# Tuning a minibinder against an AbiEii toxin

The target is a Pseudonocardiaceae nucleotidyl transferase, the AbiEii toxin of a type IV toxin-antitoxin system: MVDHEVRRIGALDPRDQRTFEIKVAGPAALLVSKIVKIAERREQPHRLKPKDGLDVLRLLRAIDTAPLASSLARVAEDELPSTVVAGAVEDLRGLAGGPEELLPRLAAEAEMGFSDPDEIKMSVVVLVEDLLQEFDGLRRR

The starting binder has 77 residues: SESLVEQKLRLLAWLRDTEDRLEEGDEDAAIEVISLRGFSFRAVDEDNVDVTVNLPDGGPMTFRLPVDQARFFIFSL

The two are predicted to dock like this:
């Protein structure tokens, strides 16, 4: 099973009625994309967007951990270079290794004024830990 | 010469750098166009990429993708 769907997209010009069929990324591919972006910017704080951290949390909450881990393993086989996926997984371990690491901080900053920041930070850490445990278990098989 | 994987990685690097330039206010980044596998890409702002493809029934068609979907589209080429 692949982590994408095929969708028809319309032209930017509303007078152009043609459509083009594209693959639309599923949640695992989107997660990899977000982690790559955050990791590349970790040494350049002015380029970091809190919303990218919140997007990661939203993905982790929206999909059960075991299916997401399975999709992540399959994305490495079918849809993205395996080195990109492996790099993103390793970066994720560091980015969310504790509640004061970059990823939890970005998510909490994006929700500032709407949610308890400590709750957001711990949610990121726990969900990432669960995901990584599931993913590592699949890789060993 | 450059393999397809190397071309994809270079295009992805270009997209990342262009996104950063746009975030910093470098409007000239929005006019740059790069091509791969018959598609042309232009990062129109920090969140969006225009993709142009020539269709047999009427010439070029442009569609707009969010940046994350553009990355995935490039990987899929």
């Amino acid at each position: 099973m692949v982590d994408h769907e095929v969708r028809r997209i319309g032209a930017l010009d509303p007078r152009d009625q043609r459509t083009f069929e594209i693959k639309v990324a599923g949640p695992a591919a989107l997660l990899v994309s977000k982690i790559v972006k955050i990791a590349e910017r970790r040494e350049q704080p002015h380029r970091l967007k809190p919303k990218d951290g919140l997007d990661v949390l939203r993905l982790l909450r929206a999909i059960d951990t075991a299916p997401l881990a399975s999709s992540l393993a399959r994305v490495a086989e079918d849809e993205l270079p395996s080195t990109v996926v492996a790099g993103a997984v390793e970066d994720l371990r560091g980015l969310a290794g504790g509640p004061e690491e970059l990823l939890p901080r970005l998510a909490a900053e994006a929700e500032m004024g709407f949610s308890d920041p400590d709750e957001i930070k711990m949610s990121v850490v726990v969900l990432v830990e669960d995901l990584l445990q599931e993913f590592d278990g699949l890789r060993r098989r | 010469s450059e393999s397809l994987v190397e071309q994809k990685l270079r295009l992805l690097a270009w997209l990342r750098d262009t996104e950063d330039r746009l975030e910093e206010g470098d409007e000239d980044a929005a006019i740059e166009v790069i091509s791969l596998r018959g598609f042309s890409f232009r990062a129109v702002d920090e969140d969006n990429v225009d993709v142009t493809v020539n269709l047999p029934d009427g010439g070029p068609m442009t569609f707009r993708l969010p940046v994350d979907q553009a990355r995935f589209f490039i990987f899929s080429l």

The site has three parts. The binder's helix 1 faces the target's charged K37, E40, R41, R47 and K49. Its sheet covers target I9, F20 and I22, with strand 4 making backbone hydrogen bonds to target L12 and R18. Its helix 3 lies across target V24, A25, S33, L80 and V84.

All structures and outcomes here are computed predictions, not lab measurements. Each step changes binder residues in the current lead, the best design so far.

Step 1. The R71->W variant is predicted to gain affinity. On helix 3, arginine only grazes target S33, whereas tryptophan rests against target S33, V36, L80 and V84. Its broad ring probably helps by burying this largely nonpolar patch. The variant becomes the current lead.

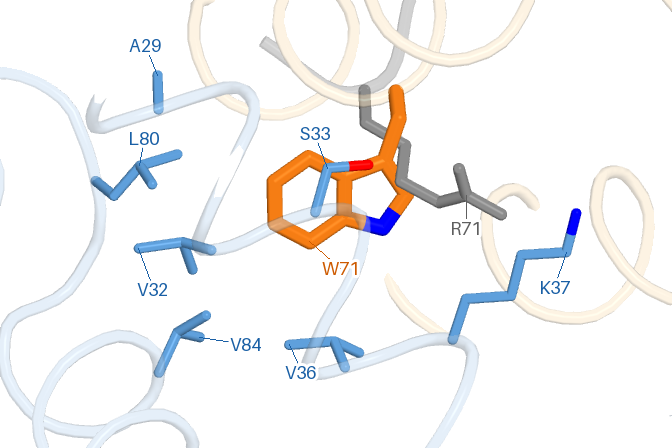
R71->W near target S33, V36, L80 and V84, with the old side chain gray, the new one orange and target residues blue. Only one of the repeated predictions is pictured each time, with dashes for its possible hydrogen bonds; the text goes by what most predictions agree on, which may be fewer bonds.

Step 2. With E19->Y, L55->F and F73->L, the computed verdict is much weaker binding. Y19 gives up a salt bridge to target K37, and L73 no longer reaches target I22. F55 keeps leucine's partners, target R18 and F20. Either loss could matter, and the current lead stays.

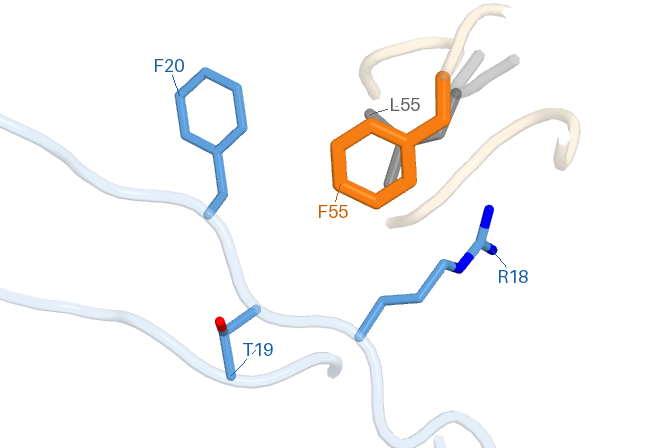
L55->F beside target R18, T19 and F20.

Step 3. I'd call D20->N, E24->D and D68->E a predicted winner for binding. N20 trades salt bridges for hydrogen bonds to target R41 and R47, while D24 and the binder's E23 gain salt bridges to target R47 and R41, respectively. E68 still pairs with target K34, but loses a hydrogen bond to target S33 and nears the target's acidic D52. The rearranged charge pairs may explain the gain. All three changes carry forward.

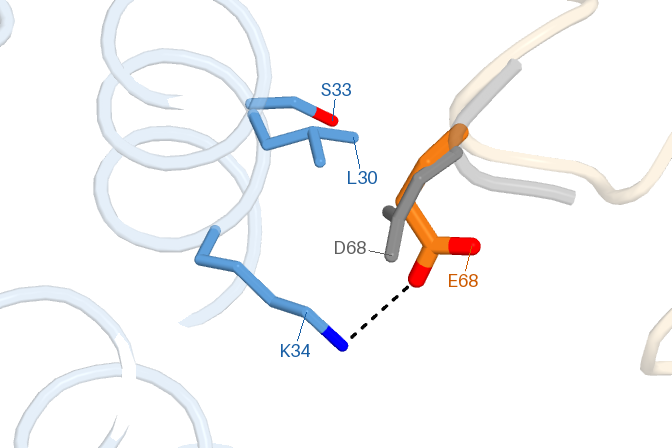
D68->E beside target L30, S33 and K34.

Step 4. Engineered into the current lead, E19->W, F63->M and Q69->N greatly loosen modelled binding. W19 forfeits salt bridges to target K37 and R41, M63 loses target I22, and the shorter N69 misses the hydrogen bond to the backbone of target A25. All three parts of the site suffer, so no single change takes the blame.

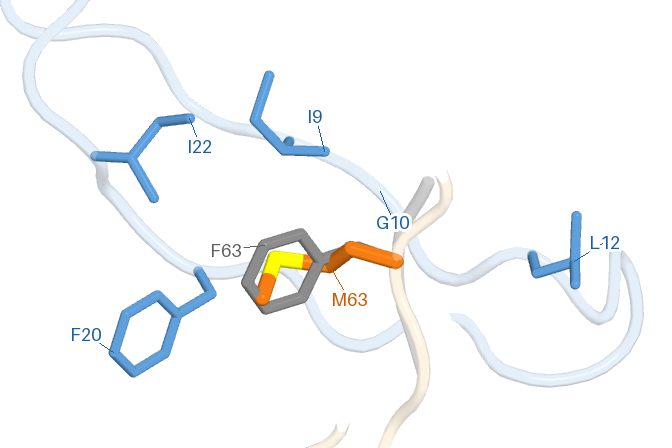
F63->M near target I9, F20 and I22.

Step 5. For E23->F, F63->I and L65->Y, predicted affinity declines steeply. F23 leans on target H46 and R47 but cannot replace glutamate's salt bridges to target R41 and K49. I63 keeps target I9 while losing F20 and I22. Y65's contacts with target I22 and the K23 backbone apparently fail to compensate.

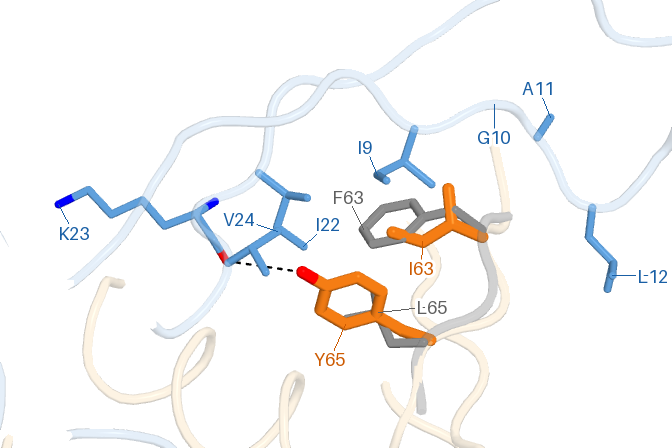
F63->I and L65->Y near target I9, I22 and K23.

Step 6. In the E19->Y, N20->Y and F72->Q mutant, computed binding is greatly diminished. F72 spans target H4, K23, V24, A25, A29, E79 and L80, while glutamine covers only target V24, A25 and L30. Y19 loses its position's salt bridges, although Y20 adds contacts with target E40 and Q44. Losing the ring at 72 is one plausible cost.

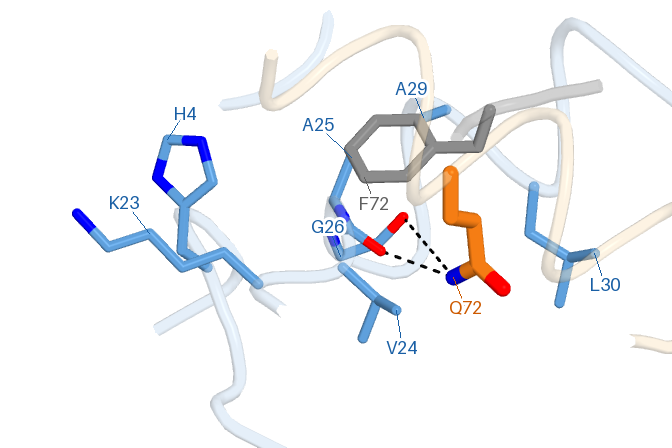
F72->Q among target H4, K23, V24 and A25.

Step 7. The E19->R, F75->L and S76->T variant is expected to gain affinity. The contacts don't readily explain why: R19 puts a positive charge near target K37 and R41, L75 loses target V84, and T76 only skims the surface. Elsewhere, binder E23 gains a salt bridge to target R47, and binder G58 a backbone hydrogen bond to target R18. The trio joins the current lead.

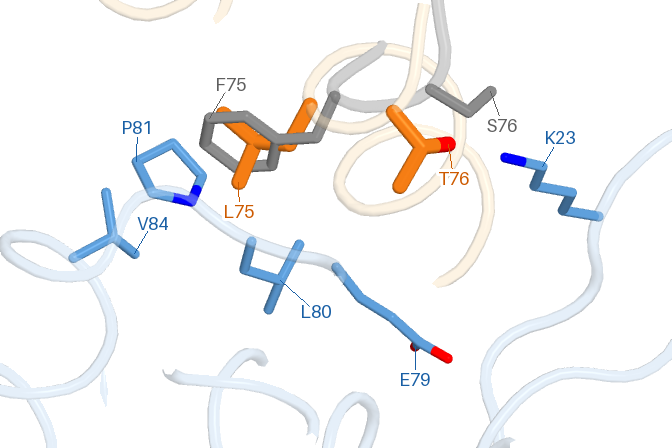
F75->L and S76->T near target E79, L80, P81 and V84.

Step 8. If F63->Y, E68->D and F72->I go in, the prediction is impaired binding. Y63 keeps phenylalanine's partners, and D68 regains the hydrogen bond to target S33. I72, however, loses target H4, K23, V24 and L80, suggesting that a compact, branched side chain is a poor substitute for a flat ring.

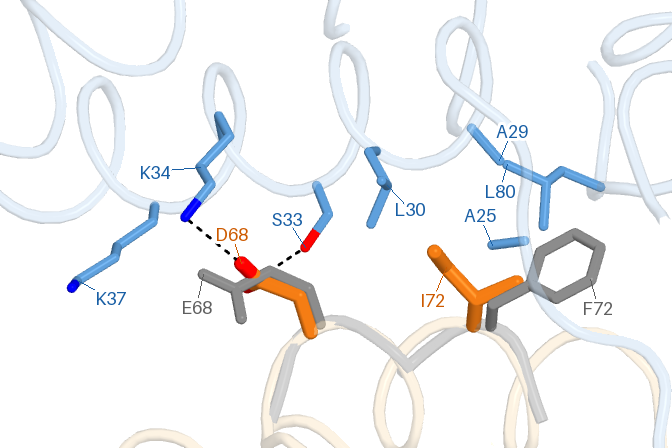
F72->I and E68->D near target A25, A29, S33 and K34.

Step 9. I'd call R19->Q, N20->Y and P60->Q a loser for predicted binding. Q19 removes a like-charge pairing but finds no partner, and Y20 adds packing against target R41. Q60 keeps its backbone hydrogen bond to target R18, yet binder G58 and G59 lose theirs. Proline may help hold that stretch in shape.

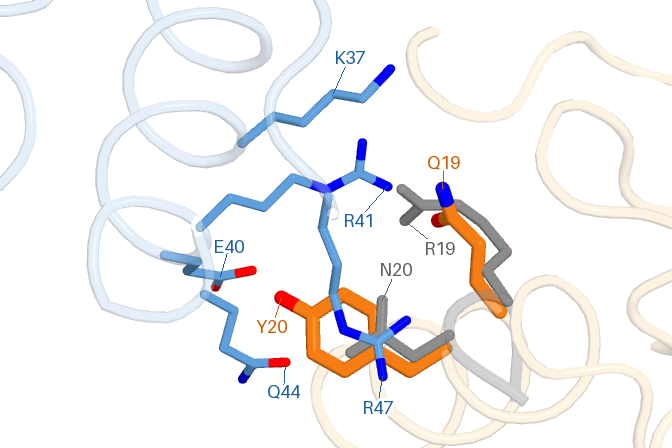
N20->Y and R19->Q near target K37, R41 and R47.

Step 10. Built into the current lead, V53->I, F63->E and F73->M loosen modelled binding. I53 still meets target F20, but E63 loses target F20 and I22, and M73 only brushes the latter. A carboxylate is probably costly on this greasy surface.

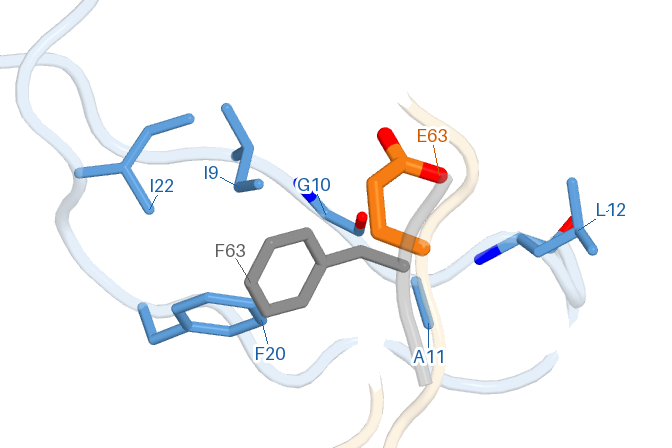
F63->E near target I9, F20 and I22.

Step 11. For L55->W, predicted affinity stays about level. Tryptophan touches the same target residues as leucine, R18 and F20, so the extra bulk seems to buy little. The current lead keeps L55.

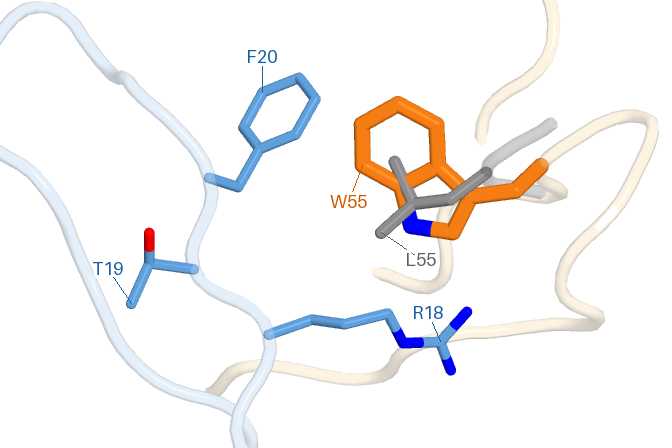
L55->W beside target R18, T19 and F20.

Step 12. With D24->Y, D50->F and M61->Y, computed binding is diminished. F50 settles against target L12, and Y61 hydrogen bonds to the target backbone at I9, A11 and R18. But Y24 loses the salt bridge to target R47, and binder E23 loses its bridge to target R41, which may outweigh those gains.

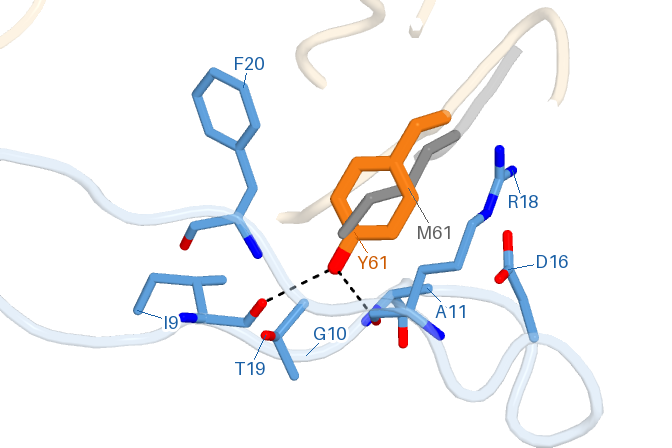
M61->Y among target I9, A11, R18 and F20.

Step 13. The F39->A, G59->P and F72->H variant is predicted to keep roughly the same affinity. A39 lets go of target F20, while P59 adds packing against target R18. H72 covers less surface than phenylalanine but hydrogen bonds to target E79 and the K23 backbone. Gains and losses may cancel, and none of the changes is kept.

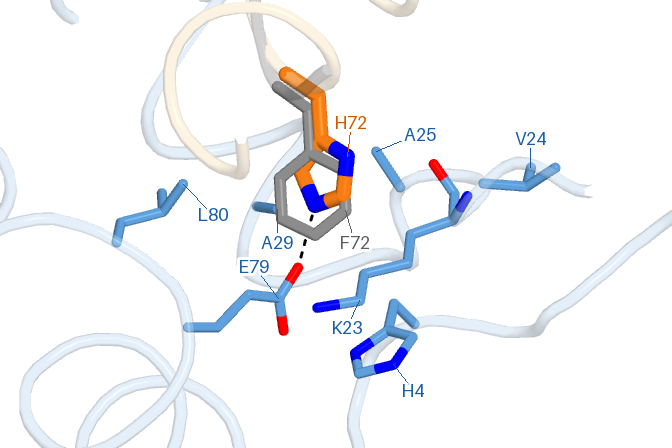
F72->H near target K23, A25 and E79.

Step 14. If R19->Y, E68->W and F72->M are introduced, the modelled verdict is severely impaired binding. Y19 finds no lasting contact, W68 sacrifices the salt bridge to target K34, and M72 loses target H4, K23 and V24. Helix 3 probably suffers in both charge pairing and fit.

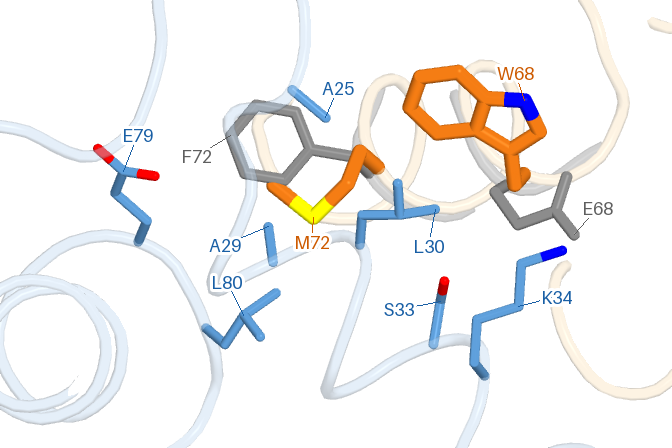
F72->M and E68->W near target A25, L30 and K34.

Step 15. I'd call W71->L a predicted loser for binding. Tryptophan reaches target V32, S33, L80 and V84, while leucine, like the original arginine, scarcely meets target S33. This single change suggests that being hydrophobic is not enough here without the ring's reach.

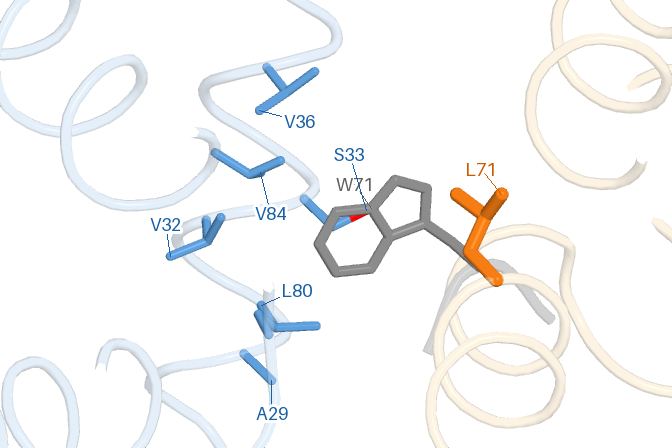
W71->L near target V32, S33, L80 and V84.

Step 16. Made alone, F63->Y roughly preserves modelled binding. Both rings cover target I9, F20 and I22, so the hydroxyl appears tolerated. That points to the other changes as the likelier trouble in step 8. F63 stays.

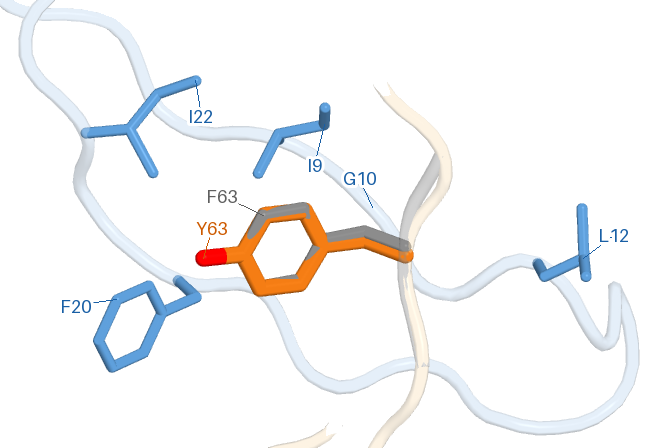
F63->Y near target I9, F20 and I22.

Step 17. For F72->Y, predicted affinity shows no real departure from the current lead. Tyrosine keeps the ring's contacts and adds a hydrogen bond to target E79, perhaps offset by the cost of shedding water. F72 stays.

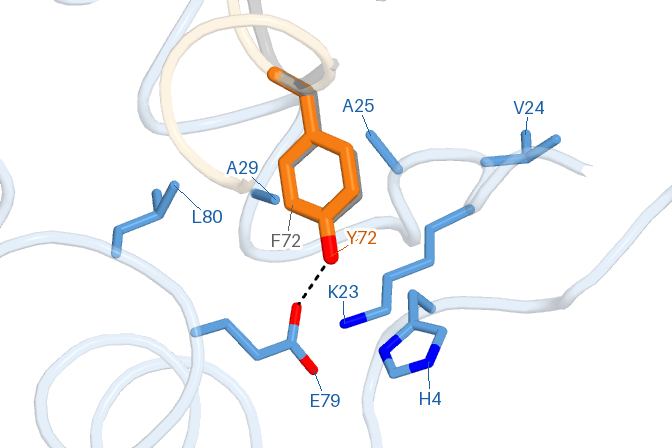
F72->Y among target H4, K23, A25 and E79.

The best design comes from step 7 and carries E19->R, D20->N, E24->D, D68->E, R71->W, F75->L and S76->T. Its interface is confidently modelled, and it is predicted to bind far better than the start.

Its sequence is: SESLVEQKLRLLAWLRDTRNRLEDGDEDAAIEVISLRGFSFRAVDEDNVDVTVNLPDGGPMTFRLPVEQAWFFILTL

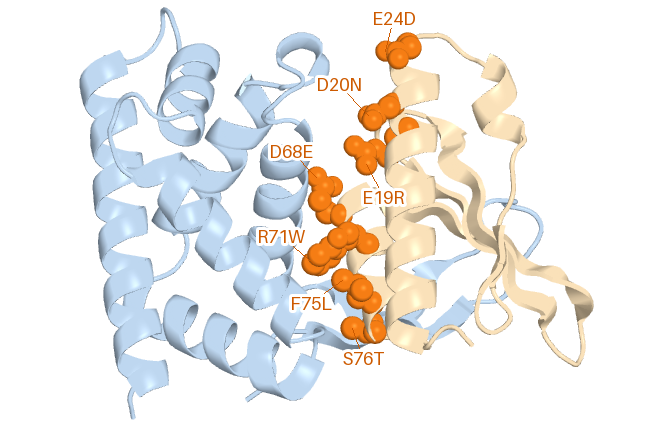
The final complex, with the target pale blue, the binder pale orange and side chains that differ from the start as orange spheres.

So what does this target want? The predictions favor aromatic rings at three binder positions. The clearest case is tryptophan at 71, reaching target L80 and V84. Phenylalanine or tyrosine suits both 63, over target I9, F20 and I22, and 72, against target K23 to A25, where histidine also holds up in one combination. Every design that drops one of these rings for a nonaromatic side chain fares worse, though only at 71 is that tested alone.

Around the rings, the predictions favor acidic side chains at binder 23 and 24 for target R41, R47 and K49, another at 68 for target K34, and intact backbone hydrogen bonds along strand 4. They argue against replacing those acids with aromatics, and against aromatics at binder 19, which find no partner. These preferences come from grouped changes, so they are less certain.